A nanobody against the Palaeoptera homeodomain-only protein-like target

Target sequence: MSSSSGSIQSMSPPNMSPQRNVIQITAEQWDALEAQFAKVKNPHPTDLVLLAAEIGLDESDVQAWYTQRIAAWRRSQGLTPYSGRVD

Starting nanobody, numbered sequentially along the chain: QVQLVESGGGSVQAGGSLRLSCAASGYTSGPPSMGWFRQAPGKEREGVAALNWLADSTYYADSVKGRFTVSLDNAKNTVYLQMNSLKPEDTALYYCAAVFSLNPDPRRPEDFTYWGQGTQVTVSA

This is the structural model for those sequences.
Amino acid sequence: MSSSSGSIQSMSPPNMSPQRNVIQITAEQWDALEAQFAKVKNPHPTDLVLLAAEIGLDESDVQAWYTQRIAAWRRSQGLTPYSGRVD
Amino acid sequence: QVQLVESGGGSVQAGGSLRLSCAASGYTSGPPSMGWFRQAPGKEREGVAALNWLADSTYYADSVKGRFTVSLDNAKNTVYLQMNSLKPEDTALYYCAAVFSLNPDPRRPEDFTYWGQGTQVTVSA
């Protein structure tokens, strides 16, 4: 599952990390998320789990990313900011 | 490798205008959060203006609201800062900053990963 990676383990050796309050996503991880989004706007949850494991992010971070990305895409299309039922 | 290159700085008299540009490269998809910080001599770096296209939000420091406008050209991965009605207190080194993050605080320099070299803006009385 996604709990084994996606942390600050190797990049911030001795200094206090300035990213402590912000989840950092690398440009490569971001590119992978965007590539998947270009193919599938509303993927199955298992596809998100696999993507998270592949690129080294927590499942929850990938889900949060997709939720915001769908909203941004709908805004660009003149739709409501949520992709599901009207709540 | 992500790179940010600022341009458009210079000297102007009070009341004048300048437009800063920050061209971003080194990635396939642009970072969602980009903005401008500034640092005057003897002062701490402060957030000036920022946008986040993922969150559809913008930020302006109180001292620049109504005078500065931040905008993004997605096709060119370039963020702009239009500075109107400039005052001597706007004199500073202006930095472009960016981060691949969902929720950075545009007031906090430590939330941003990538930085340009800075471009000087000098406003004479």

All structures and outcomes here were computed rather than measured, so every statement about binding is a prediction.

1. The candidate p.Leu102Ser/p.Glu110Trp gave a predicted loss against the starting design, which remained the incumbent. In CDR3, Leu102 had packed against the target's helical residues Trp30, Ala64, Trp65 and Gln68, whereas serine only grazed target Ile23 and Gln68. A small polar side chain probably left this largely hydrophobic patch uncovered, and Trp110 added only a glancing contact with target Gln24.

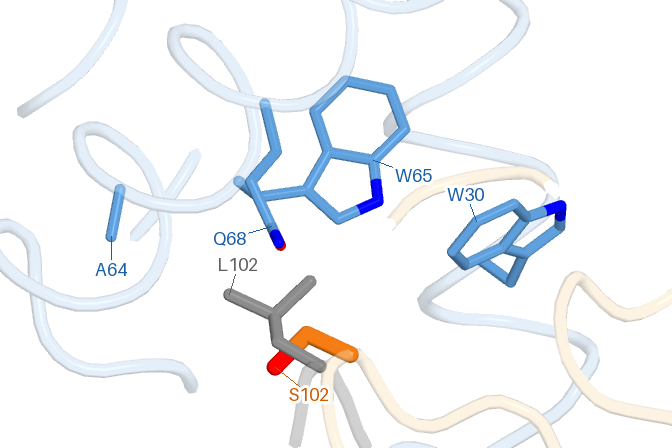
The p.Leu102Ser change near target Trp30, Ala64, Trp65 and Gln68, with the old side chain gray, the new one orange and target residues blue. Dashes in these pictures mark polar contacts in a single prediction; the text counts only contacts that most of the models share.

2. With p.Phe100Asp/p.Asp111Tyr, predicted affinity was far lower. In CDR3, Phe100 had lain against target Ile25, Ala27 and Trp30 and made a backbone hydrogen bond with Ile25, while Asp111 had hardly reached the target. The candidate could not be placed reliably, but burying a carboxylate on that nonpolar surface would plausibly be costly.

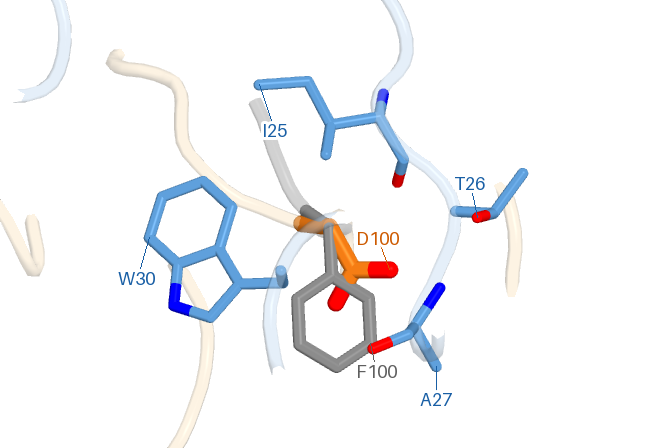
The p.Phe100Asp change, laid onto the incumbent's pose, beside target Ile25, Ala27 and Trp30.

3. A large predicted loss followed p.Phe100Leu/p.Ser101Glu. Leucine kept position 100 hydrophobic but lacked the flat ring, and glutamate replaced a serine that had hydrogen-bonded to the backbone of target Ile23. With no dependable model of the complex, neither change could be singled out.

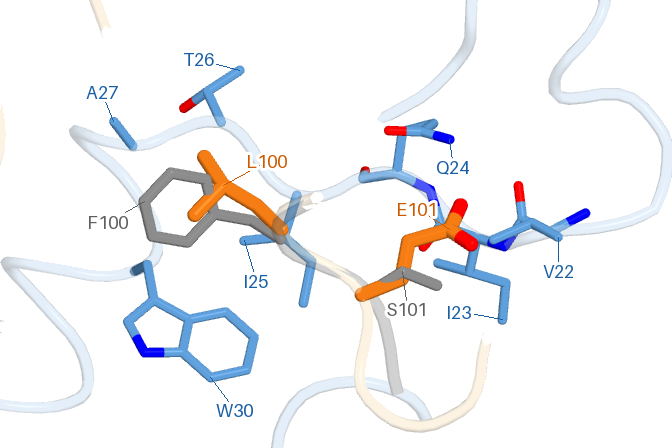
The p.Phe100Leu/p.Ser101Glu changes, laid onto the incumbent's pose, along target Val22 to Ala27 and Trp30.

4. The changes p.Phe100Tyr/p.Asp105Asn/p.Thr113Ser produced a predicted gain and became the incumbent. Tyr100 kept the ring's contacts and the backbone bond, and also reached target Thr26. Position 105 still had no steady partner, and position 113 still only brushed target Gln24. Elsewhere, binder Trp53 gained packing on target Trp30, and binder Val99 and Ser101 on Gln24. Broader coverage may have helped, but no change was isolated.

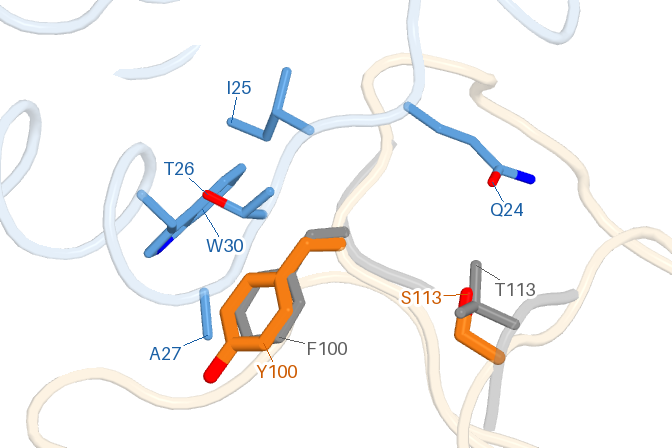
The p.Phe100Tyr/p.Thr113Ser changes near target Gln24 to Ala27 and Trp30.

5. Predicted affinity was essentially unchanged by p.Tyr100Trp/p.Ser101Leu, so the incumbent stayed. Trp100 held the same contacts as tyrosine except target Thr26, and position 101 traded packing on target Gln24 for Val22. The site appeared to accept a larger aromatic ring without rewarding it.

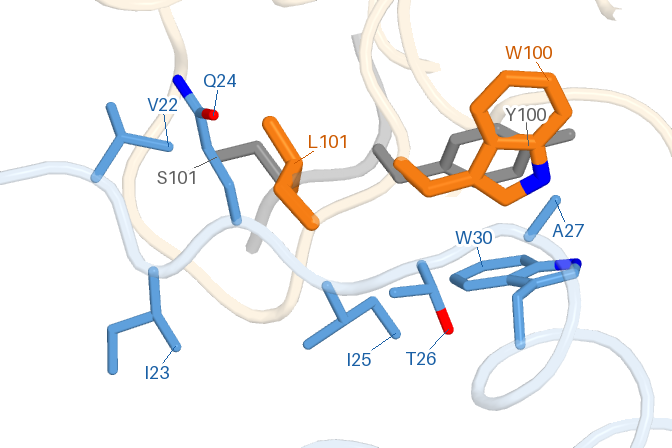
The p.Tyr100Trp/p.Ser101Leu changes along target Val22 to Ala27 and Trp30.

6. For p.Gly30Ile/p.Ser101Ala, predicted affinity was higher, and both changes were carried forward. Ile30 in CDR1 only skimmed target Trp30, as glycine had, and Ala101 gave up packing on target Gln24 for several light contacts. Nearby, binder Leu102 gained target Ile25 and binder Pro104 gained Val22. CDR3 may have settled better against the target's loop, although the changed residues' own contacts did not explain the result.

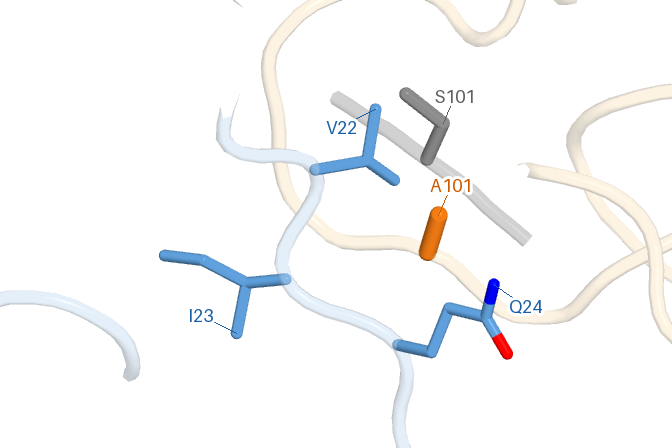
The p.Ser101Ala change beside target Val22, Ile23 and Gln24.

7. The pair p.Thr28Ile/p.Tyr100Arg brought a predicted loss. Ile28 in CDR1 packed on target Asp31 just as threonine had. Arg100 retained the backbone bond and touched target Ala27 and Trp30, but no longer packed on Ile25, and the nanobody shifted. A flexible, charged side chain was probably a poor substitute for a ring.

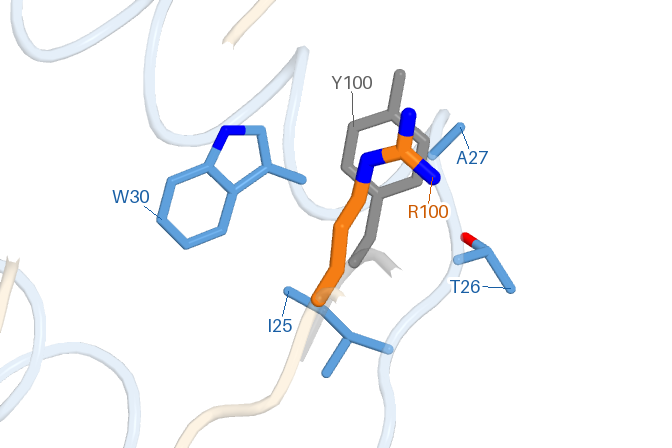
The p.Tyr100Arg change near target Ile25, Ala27 and Trp30.

8. Predicted affinity was much lower with p.Pro32Leu/p.Tyr100Arg. Both positions kept their partners, including target Trp30, but the pose moved and binder Thr28 and Ser29 lost contacts with target Asp31. Since candidate 7 shared the arginine and suffered less, Pro32 may have mattered for holding CDR1 in shape.

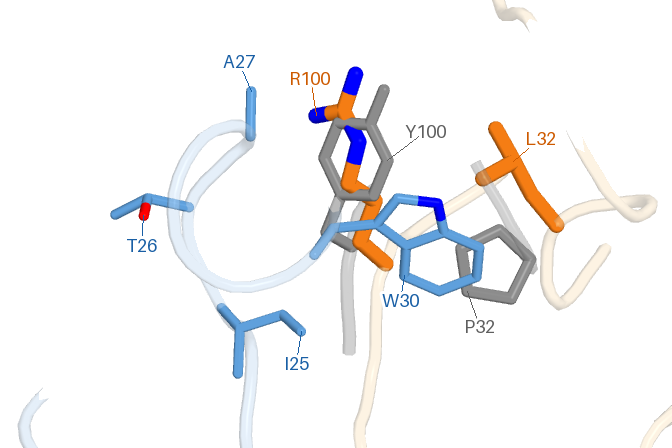
The p.Pro32Leu/p.Tyr100Arg changes near target Ile25, Ala27 and Trp30.

9. The combination p.Tyr100Arg/p.Asp111Asn registered a predicted loss. Arg100 lacked the packing on target Ile25, and Asn111 stayed on target Val22 but dropped a backbone hydrogen bond to Gln24. In the shifted pose, binder Leu102 also lost its backbone pairing with target Ile23. Three losses sharing Arg100 pointed to it as the likely liability.

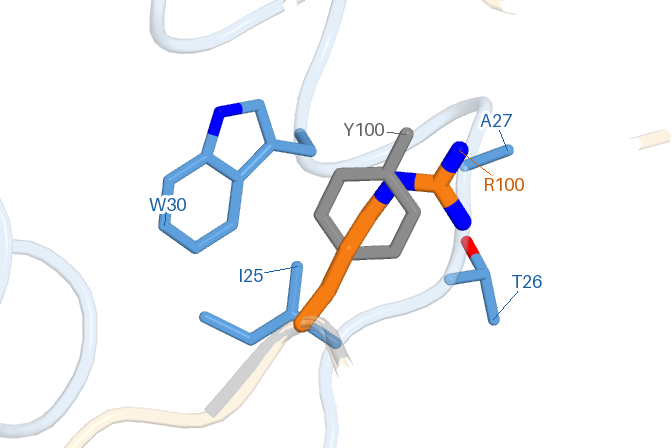
The p.Tyr100Arg change near target Ile25, Ala27 and Trp30, with the incumbent laid onto the new pose.

10. A predicted gain made p.Ser33Ala/p.Asn52Tyr the incumbent. Position 33 had no steady target contact before or after, while Tyr52 in CDR2 came within light reach of target Trp30 and Gln68, which asparagine had not. The nanobody repositioned, adding backbone hydrogen bonds from binder Ser29 to target Asp31 and from binder Leu102 to Gln68. These may have outweighed the lost salt bridge between binder Asp56 and target Arg75.

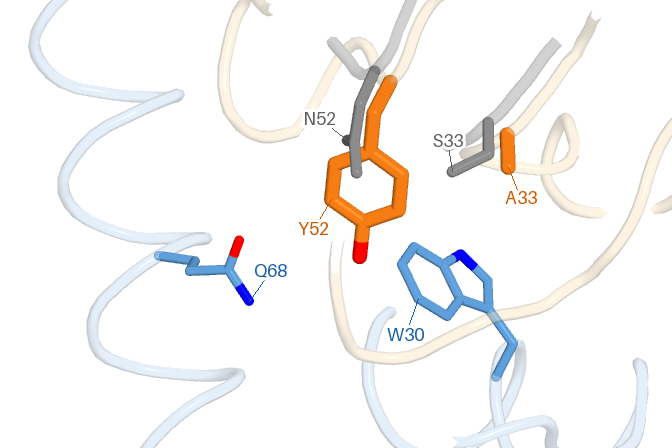
The p.Ser33Ala/p.Asn52Tyr changes with target Trp30 and Gln68.

11. The candidate p.Leu102Gly/p.Asp111Glu showed a large predicted loss. Leu102 had packed on target Ile23, Ile25, Trp30, Asp61 and Trp65, with backbone hydrogen bonds to Ile23 and Gln68. Glycine kept only faint contacts, and the pose shifted. Glu111 gained a salt bridge to target Arg20, which apparently could not offset an emptied hydrophobic site, in line with candidate 1.

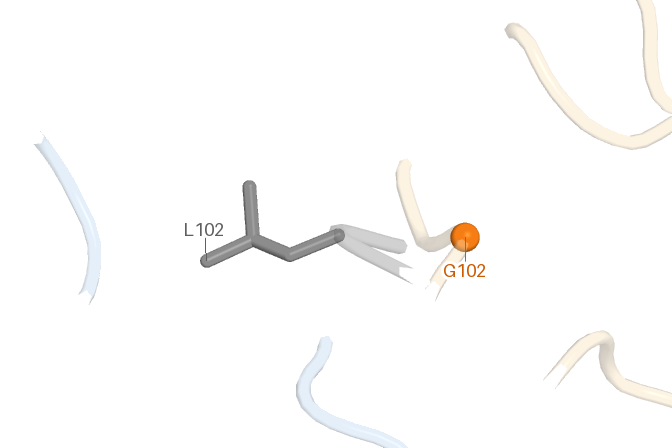
The p.Leu102Gly change, with the incumbent laid onto the new pose and no target residue close enough to draw.

12. Under p.Ser29Gln/p.Pro106Arg/p.Ser113Tyr, predicted affinity fell sharply. Gln29 exchanged two hydrogen bonds to target Asp31 for packing on Glu34, and Tyr113 lost the serine's hydrogen bond to target Gln24. Arg106 added a bond to the backbone of target Ile23, but the pose moved and binder Tyr100 lost packing on Ile25 and Thr26. The short serines probably suited these close polar contacts better, though losing the proline could also have loosened CDR3.

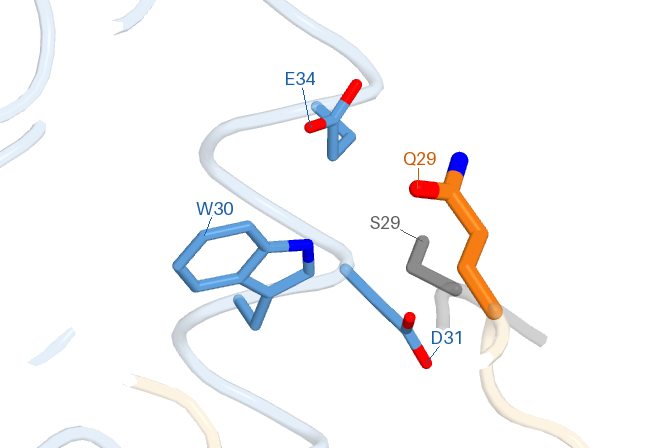
The p.Ser29Gln change near target Trp30, Asp31 and Glu34.

13. The outcome of p.Pro32Arg/p.Asn103Ser was a large predicted loss. Asn103 in CDR3 had hydrogen-bonded to the backbone of target Asn21 and Ile23, and the shorter serine made neither bond. Arg32 still met target Trp30, but the nanobody shifted and binder Leu102 lost its packing on that residue. Either the missing amide or the missing proline could have been responsible.

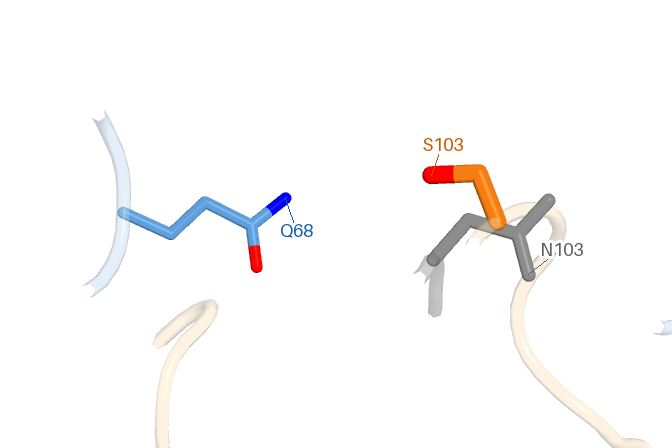
The p.Asn103Ser change near target Gln68, with the incumbent laid onto the new pose.

14. The changes p.Tyr100Phe/p.Asn105Asp yielded a predicted gain and became the incumbent, restoring two starting residues. Phe100 kept its backbone bond but packed only on target Ala27 and Trp30. Asp105 gave up contacts with target Asn21 and Val22 and lay loosely near Arg20, where its charge may have been favorable. As the pose adjusted, binder Tyr52 hydrogen-bonded to target Gln68 and binder Leu54 regained Trp30. Given candidate 4, the better choice at these positions seemed to depend on the surrounding sequence.

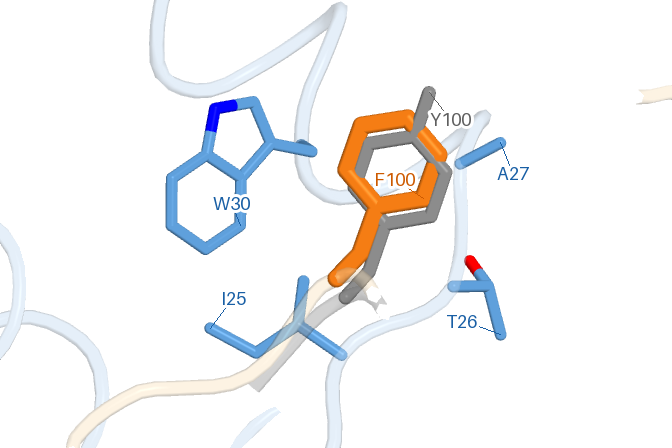
The p.Tyr100Phe change near target Ile25, Ala27 and Trp30.

15. Predicted affinity dropped steeply with p.Pro32Ile/p.Tyr52Gln. Tyr52 had both packed on and hydrogen-bonded to target Gln68, whereas glutamine found no steady partner. Ile32 preserved the contact with target Trp30, yet all three replacements of Pro32 had accompanied large losses, suggesting that its backbone rigidity mattered beyond that contact.

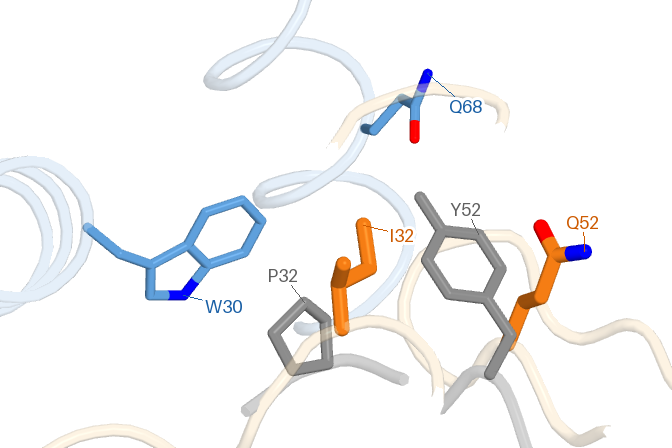
The p.Pro32Ile/p.Tyr52Gln changes with target Trp30 and Gln68.

16. The triple change p.Trp53Gln/p.Leu54Gln/p.Leu102Tyr led to a large predicted loss. In CDR2, Trp53 had packed on target Arg69, and Leu54 on Trp30, Gln68 and Arg69. No trustworthy pose emerged. The glutamines probably removed needed hydrophobic cover, and tyrosine may have been too bulky for the site of Leu102.

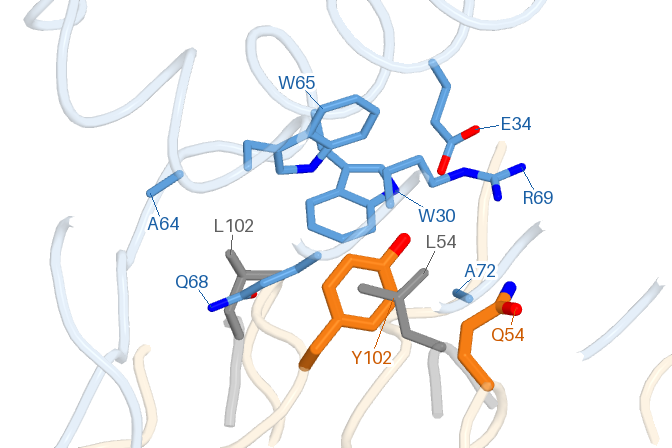
The p.Leu54Gln/p.Leu102Tyr changes near target Trp30, Trp65, Gln68 and Arg69.

Candidate 14 was the best design overall, with a confidently modeled interface and far higher predicted affinity than the start. Its net changes were p.Gly30Ile/p.Ser33Ala/p.Asn52Tyr/p.Ser101Ala/p.Thr113Ser.

Final sequence: QVQLVESGGGSVQAGGSLRLSCAASGYTSIPPAMGWFRQAPGKEREGVAALYWLADSTYYADSVKGRFTVSLDNAKNTVYLQMNSLKPEDTALYYCAAVFALNPDPRRPEDFSYWGQGTQVTVSA

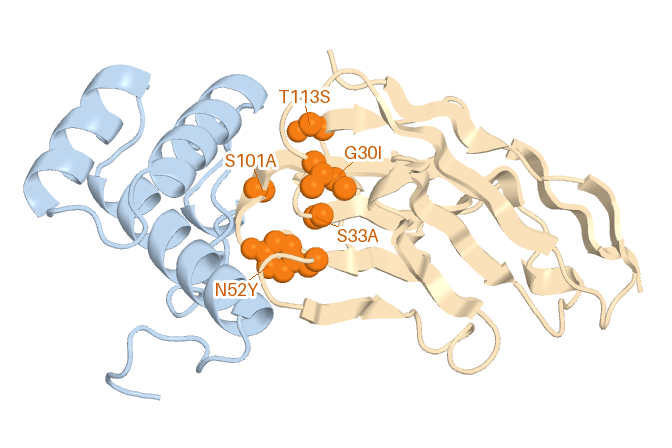
The final complex, with the target pale blue, the nanobody pale orange and side chains that differ from the start as orange spheres.

The predictions favored hydrophobic cover around target Trp30: an aromatic ring at binder position 100, leucine at 102 against Ile23, Ala64 and Trp65, and proline at 32. On the helix bearing target Gln68 and Arg69, they favored binder Tyr52, Trp53 and Leu54. Along the target's loop, the favored arrangement paired the backbones of binder 100 and 102 with Ile25 and Ile23, set binder Asn103 against Asn21, and placed an acidic residue at 111 near Arg20. Binder Ser29 supplied short hydrogen bonds to target Asp31. Although no change was tested alone, the predictions argued against charge at 100, shrinking or enlarging Leu102, replacing Pro32, and trading the hydrophobic and aromatic CDR2 side chains for glutamine.